Side-chain replacements in a minibinder against a bacterial ArsR family regulator

The starting design is a helical minibinder of 73 residues, and its target is a DNA-binding transcriptional regulator of the ArsR family.

Target: MEALLDDHVDAMFQALADRTRRDIVRRVMVEELSVSELADSYEMSFAGVQKHVAVLERAGLVSKQRVGRAQIAHVEISAIRTVSSMLSELEGVWSARVERIDGLLAQDGPEVDENKEQSCLSSKPPTTNIP

Starting design: QNRRSSEADRIYRARLMRFFDLVDRFEDLIRENLPGRHRRRLLRAIEEFDLEGLIDARDEAERILERLRRRRQ

Modelled complex:
Amino acid sequence: MEALLDDHVDAMFQALADRTRRDIVRRVMVEELSVSELADSYEMSFAGVQKHVAVLERAGLVSKQRVGRAQIAHVEISAIRTVSSMLSELEGVWSARVERIDGLLAQDGPEVDENKEQSCLSSKPPTTNIP
Amino acid sequence: QNRRSSEADRIYRARLMRFFDLVDRFEDLIRENLPGRHRRRLLRAIEEFDLEGLIDARDEAERILERLRRRRQ
């Protein structure tokens, strides 16, 4: 992929910075899902899921196609090729470093997060803080 | 004229899924093992998805975890 669309590539990566959006892409890569079906899988409102899908669509990662009364989400395979090709160099470096961190934790178990639970244990990713 | 997903397209999809798994695991490791200020800073760096910032956050998390591990001896 040439660099002639750097702003477009940046938009694709920014759209993938959110864990929920990564999960949405993962799911629509392997099956046809309507936006309503996607919304059933997440603890946020239907409007919240629609907002995530819109971000992915603007970035060119997903498109919607009307089939009957449903809007079926599809990945754009050309965008997948673009992002995947750019990640090929990083995958090895990332995998080795994440495995090193994982190994450090497995040696002793995960006790470093014993923090008095001040944080209220929010399990939601930071979707409400997306700018 | 077999127009099914090509082997190249399958490879691209698999690579992206593996990378998503790596980033998700890194986020989980940060959430589960780092105290609040470090946790929030590193998660924000992931949200920016800047390749340099991701590398820096990964390296910083490794340094913090190494320091915490050494204190437990």
């Amino acid at each position: 992929m040439e660099a002639l669309l750097d702003d477009h590539v940046d938009a694709m990566f920014q759209a993938l910075a959110d864990r929920t959006r990564r999960d949405i892409v993962r799911r629509v890569m392997v099956e046809e899902l309507s936006v309503s079906e996607l919304a059933d899988s997440y603890e946020m409102s239907f409007a919240g899921v629609q907002k995530h899908v819109a971000v992915l669509e603007r970035a060119g990662l997903v498109s919607k196609q009307r089939v009957g009364r449903a809007q079926i989400a599809h990945v754009e395979i050309s965008a997948i090729r673009t992002v995947s090709s750019m990640l090929s160099e990083l995958e090895g470096v990332w995998s080795a470093r994440v495995e090193r961190i994982d190994g450090l934790l497995a040696q002793d178990g995960p006790e470093v997060d014993e923090n008095k639970e001040q944080s209220c244990l929010s399990s939601k990713p930071p979707t409400t803080n997306i700018p | 004229q077999n127009r099914r997903s090509s082997e190249a397209d399958r490879i691209y999809r698999a690579r992206l899924m593996r990378f998503f798994d790596l980033v998700d695991r890194f986020e989980d490791l940060i959430r589960e093992n780092l105290p609040g200020r470090h946790r929030r800073r590193l998660l924000r760096a992931i949200e920016e998805f800047d390749l340099e910032g991701l590398i820096d956050a990964r390296d910083e998390a490794e340094r913090i975890l190494e320091r915490l591990r050494r204190r437990r001896q």

All structures and binding effects here are predicted by computation, not measured. Binder helix 1 makes most of the contacts, laying hydrophobic side chains against target Met29, Leu87, Trp94 and Ile101 and acidic ones against target Arg19, Arg22 and Arg26. Binder loop residue Phe49 rests on target Phe13, Leu16 and Ala17, while helix 3 follows the target from Leu90 onward. Each mutant is compared with the baseline, the best design so far, and replacements always refer to the binder.

1. The mutant p.Asp28Lys/p.Asp59Glu changes aspartates that form salt bridges with target Arg19 and Arg97, respectively. What it does to predicted binding is reduce it. No reliable pose emerges. Lysine facing Arg19 could turn attraction into repulsion, although the replacements are not separated. The starting design stays the baseline.

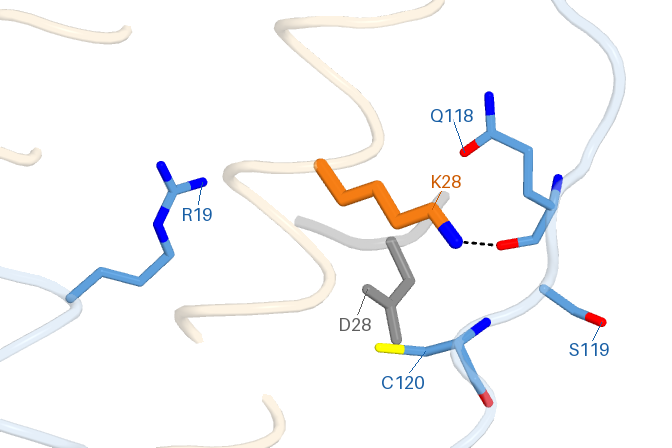
The p.Asp28Lys site with target Arg19 and Gln118 to Cys120, showing the old side chain in gray, the new one in orange and target residues in blue. Throughout, dashed lines are the polar contacts of just the one model drawn; only those that persist from model to model count as bonds in the text.

2. Binder Leu22, in helix 1, packs against target Trp94, Ser95 and Val98. Introduce p.Leu22Ala and what you get is a predicted improvement in binding. Alanine only grazes those residues, but binder Arg18 and Phe19 gain packing on target Glu91, while a few contacts elsewhere lapse. A smaller side chain may let the helix settle more comfortably. Ala22 is carried forward.

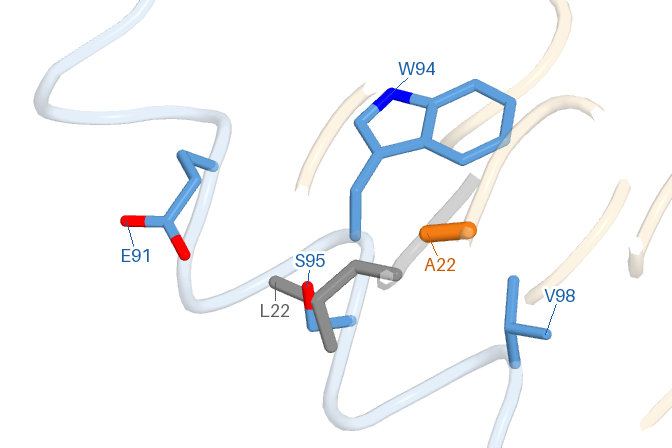
The p.Leu22Ala site with target Glu91, Trp94, Ser95 and Val98.

3. Binder Leu29 in helix 1 touches target Ile101, Asp102 and Leu105, and Glu62 in helix 3 pairs with target Arg97 and Arg100. What is modeled is p.Leu29Ile/p.Glu62Phe, and it appears to enhance binding. Ile29 keeps Ile101 and Leu105, while Phe62 lies against both arginines, Ile101 and Leu104. Aromatic packing may outweigh the lost salt bridges, but neither replacement is tested alone. Both join the baseline.

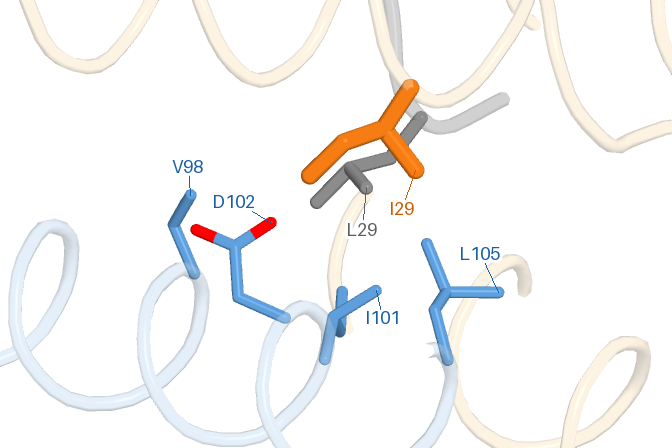
The p.Leu29Ile site with target Val98, Ile101, Asp102 and Leu105.

4. In binder helix 1, Met17 contacts target Arg26, Met29 and Val30, and Phe26 contacts target Trp94 and Ile101. With p.Met17Gln/p.Phe26Val, the binder may well bind far less avidly, according to the prediction. Its placement becomes uncertain. Added polarity at one hydrophobic patch and a lost ring at another could each contribute. Neither is kept.

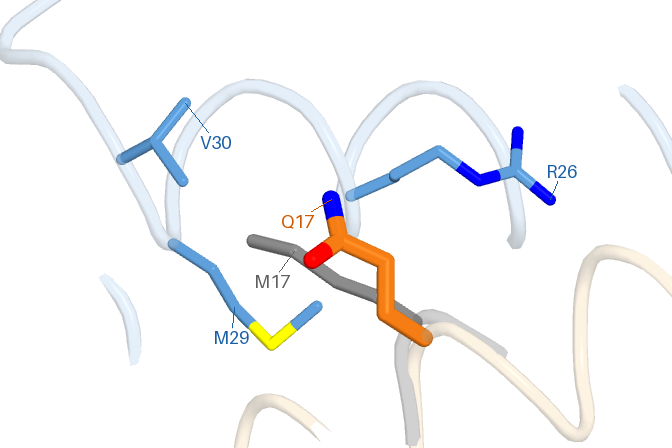
The p.Met17Gln site with target Arg26, Met29 and Val30.

5. The mutant p.Phe20Leu/p.Phe49Ile replaces a helix 1 ring touching target Leu16, Arg22 and Val25 and a loop ring touching target Phe13, Leu16, Ala17 and Arg22. Its effect on predicted binding is to reduce it sharply. Leu20 keeps the old partners and adds target Arg26, but Ile49 makes no lasting contact. The pose shifts, and binder Asp9 loses its salt bridge to target Arg81. Losing the loop's anchor is the likelier cause. The baseline stands.

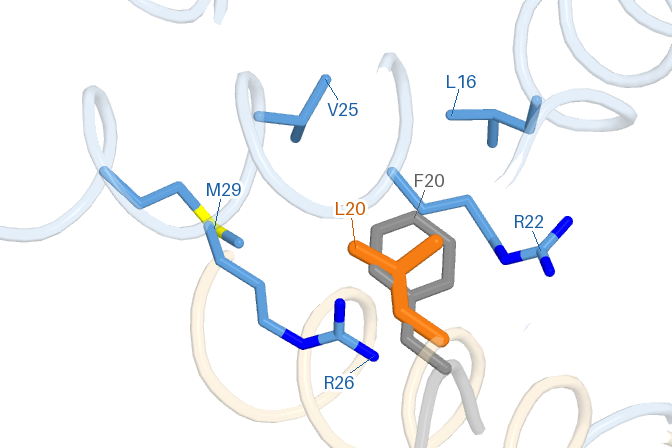
The p.Phe20Leu site with target Leu16, Arg22, Val25, Arg26 and Met29.

6. Binder Leu51, in helix 3, rests on target Phe13 and Leu90. Introduce p.Leu51Ile and you get no real shift in predicted binding. Isoleucine reaches the same partners, suggesting that this patch accepts either branching pattern. Leucine stays.

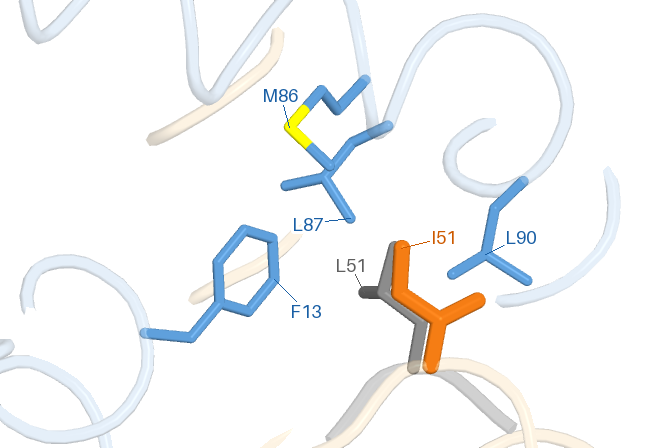
The p.Leu51Ile site with target Phe13, Met86, Leu87 and Leu90.

7. Binder Asp59 in helix 3 pairs with target Arg97, while terminal Gln73 has no stable partner. Modeled here is p.Asp59Glu/p.Gln73Val, which appears to impair binding. Glu59 keeps the salt bridge and Val73 stays free. Binder Arg58 loses a hydrogen bond to the backbone of target Val93, but the contacts offer no clear explanation. The mutant is dropped.

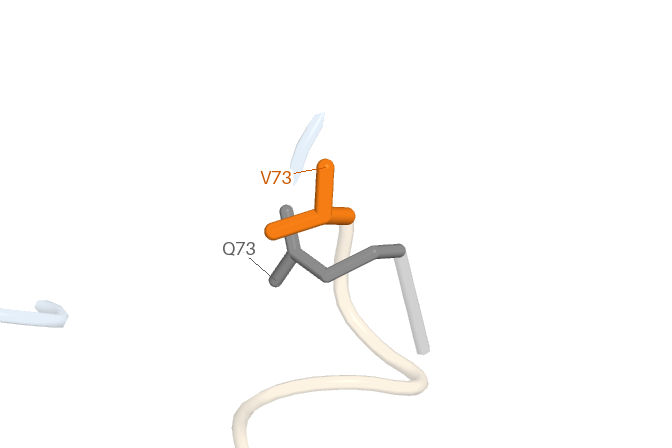
The p.Gln73Val site, with the old binder laid onto the new pose and no target residue near enough to draw.

8. In helix 1, binder Leu16 packs against target Met29 and Ile80, and Asp28 pairs with target Arg19. With p.Leu16Ile/p.Asp28Val, the modeled binder may well bind less avidly. Ile16 adds target Val83 and Ser84, whereas Val28 loses touch with the target. The extra packing perhaps fails to repay the missing salt bridge. The baseline is unchanged.

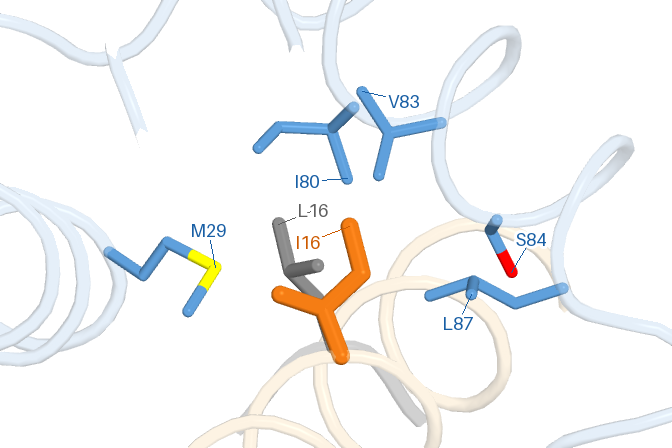
The p.Leu16Ile site with target Met29, Ile80, Val83, Ser84 and Leu87.

9. Binder Arg15, in helix 1, hydrogen-bonds to target Ser84 and lies against Ser88 and Glu91, while binder Asp28 pairs with target Arg19. What p.Arg15Glu/p.Asp28Tyr does to computed binding is reduce it greatly. No dependable pose is found. Glutamate could repel Glu91, and tyrosine cannot supply the charge that Arg19 attracts. Both are discarded.

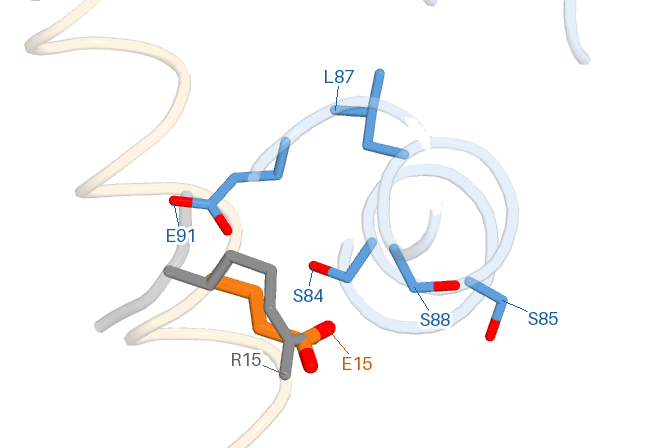
The p.Arg15Glu site with target Ser84, Ser85, Leu87, Ser88 and Glu91.

10. Binder Glu48 in helix 2 makes a backbone hydrogen bond with target Gln14, and Glu66 in helix 3 just brushes target Leu104. Introduce p.Glu48Asp/p.Glu66Arg and predicted binding hardly moves. Both contacts persist, probably because one relies on backbone and the other is peripheral. The baseline keeps its glutamates.

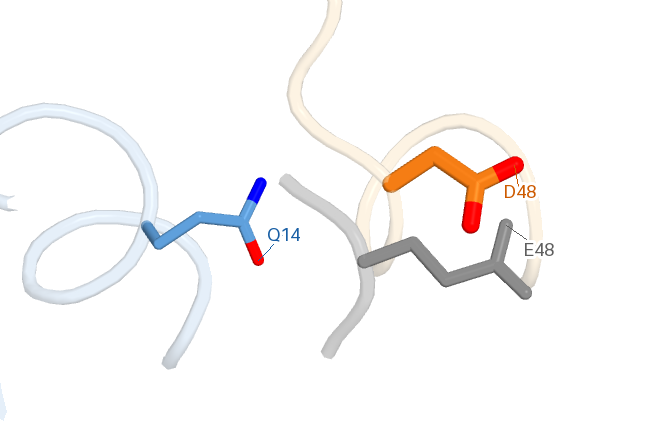
The p.Glu48Asp site with target Gln14.

11. Binder Phe26 sits against target Trp94 and Ile101. The model here is p.Phe26His, and it appears to impair binding severely. The complex has no trustworthy arrangement. This lone replacement suggests that a smaller, polar ring cannot serve this hydrophobic surface, which also fits the valine in mutant 4. Phe26 stays.

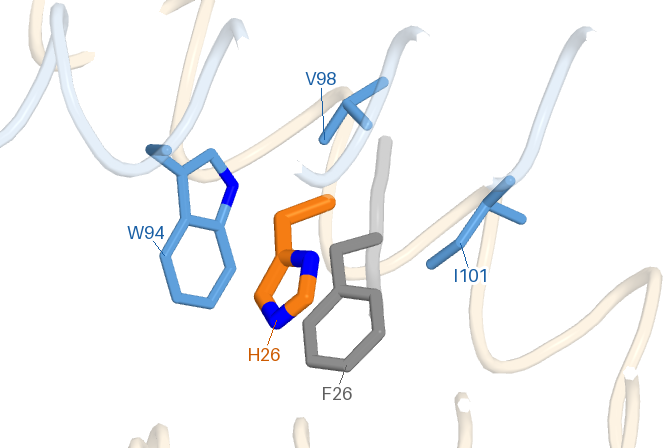
The p.Phe26His site with target Trp94, Val98 and Ile101.

12. Binder Arg15 contacts target Ser84, Ser88 and Glu91, and one turn along, Phe19 packs against target Leu87 and Trp94. With p.Arg15His/p.Phe19Tyr, the binder is expected to bind far less avidly. It cannot be placed with confidence. Histidine lacks arginine's reach and dependable charge, and tyrosine may bury a hydroxyl, so either could be responsible. Neither is adopted.

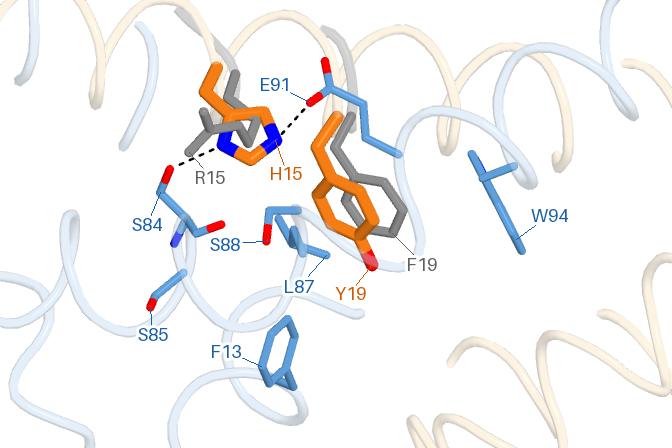
The p.Arg15His/p.Phe19Tyr sites with target Phe13, Ser84, Leu87, Ser88, Glu91 and Trp94.

13. Binder Phe20 touches target Leu16, Arg22 and Val25, and Leu54 in helix 3 touches target Trp94. The predicted effect of p.Phe20Val/p.Leu54Ile is to reduce binding. Ile54 retains Trp94, but Val20 reaches only Arg22, and binder Phe19 slips off Trp94. Valine may be too short to reach target Leu16. The baseline holds.

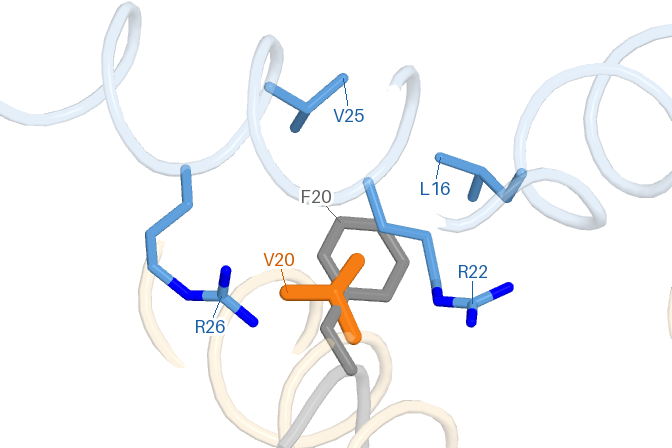
The p.Phe20Val site with target Leu16, Arg22, Val25 and Arg26.

14. Binder Asp59 pairs with target Arg97, and Gln73 makes no persistent contact. Introduce p.Asp59Thr/p.Gln73Asn and the result is a decline in predicted binding. Thr59 scarcely meets Arg97, while Asn73 picks up target Glu111. The lost charge pair may matter, although mutants containing Glu59 also fall behind, so charge alone seems insufficient. Neither replacement is retained.

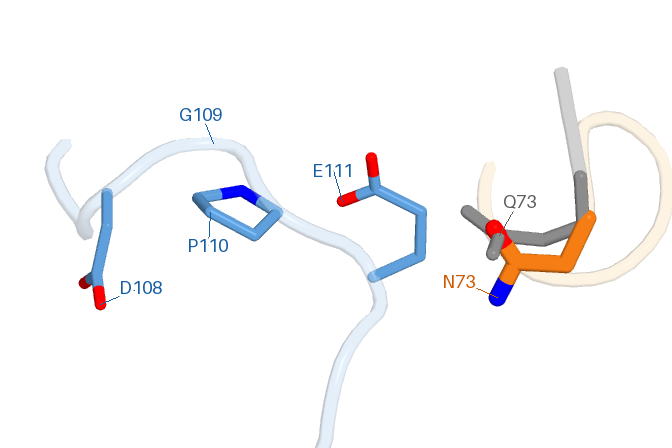
The p.Gln73Asn site with target Asp108, Gly109, Pro110 and Glu111.

15. Binder Arg13 in helix 1 lies against target Met29, and Glu47 in helix 2 skims target Gln14 and Ala17. Modeled next is p.Arg13Leu/p.Glu47Tyr, which appears to impair binding greatly. No convincing pose results, and these modest contacts do not explain why. The mutant is set aside.

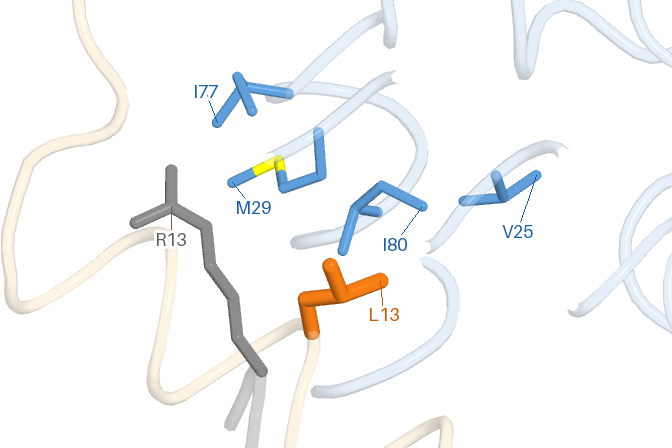
The p.Arg13Leu site with target Val25, Met29, Ile77 and Ile80.

16. Binder Phe20 contacts target Leu16, Arg22 and Val25. Binder Arg58, in helix 3, hydrogen-bonds to the backbone of target Val93 and presses against Trp94 and the like-charged Arg97. With p.Phe20Leu/p.Arg58Ala, the prediction is that the binder may well bind far more avidly. Leu20 keeps Leu16 and Arg22, and Ala58 lightly touches Trp94, Arg97 and Ile101. Binder Phe19 gains a backbone hydrogen bond with Trp94. Relief of repulsion and crowding is plausible, although neither replacement is isolated. Leu20 also appeared in mutant 5, pointing toward Ile49 as the difficulty there. Both replacements are kept.

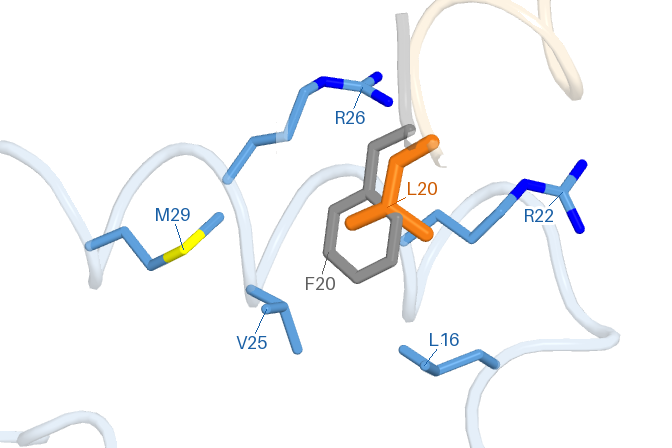
The p.Phe20Leu site with target Leu16, Arg22, Val25, Arg26 and Met29.

The best design overall is mutant 16, which carries p.Phe20Leu/p.Leu22Ala/p.Leu29Ile/p.Arg58Ala/p.Glu62Phe. It has a confidently modeled interface and far better predicted binding than the starting design.

Final design: QNRRSSEADRIYRARLMRFLDAVDRFEDIIRENLPGRHRRRLLRAIEEFDLEGLIDAADEAFRILERLRRRRQ

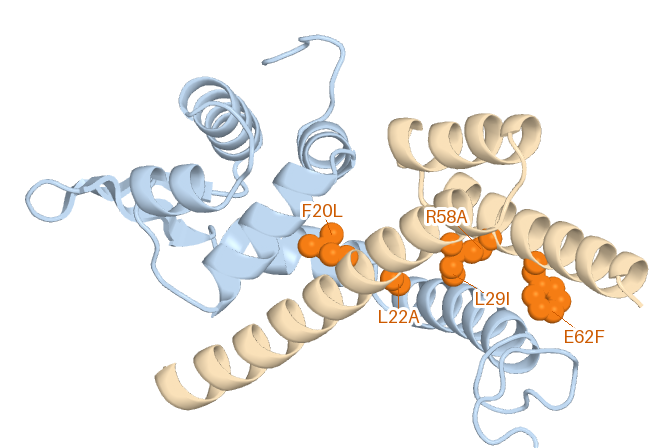
The final complex, with the target in pale blue, the binder in pale orange and side chains that differ from the start as orange spheres.

For this target, the predictions favor hydrophobic packing along its helix from Leu87 to Leu105, supplied by binder Phe19, Phe26, Ile29 and Phe62, with small residues at binder positions 22 and 58 beside target Trp94. They also favor binder Phe49 on the target's Phe13 patch, Met17 against target Met29 and a leucine at binder position 20, while position 51 accepts leucine or isoleucine. Around this core, the favored designs keep binder Arg15 near target Glu91, and Asp28 and Asp59 opposite target Arg19 and Arg97. Changes to avoid are polar or smaller residues at binder position 26, loss of the ring at 49, and like charges facing across the interface. Only positions 22, 26 and 51 are tested singly, so the other preferences are inferred from paired replacements.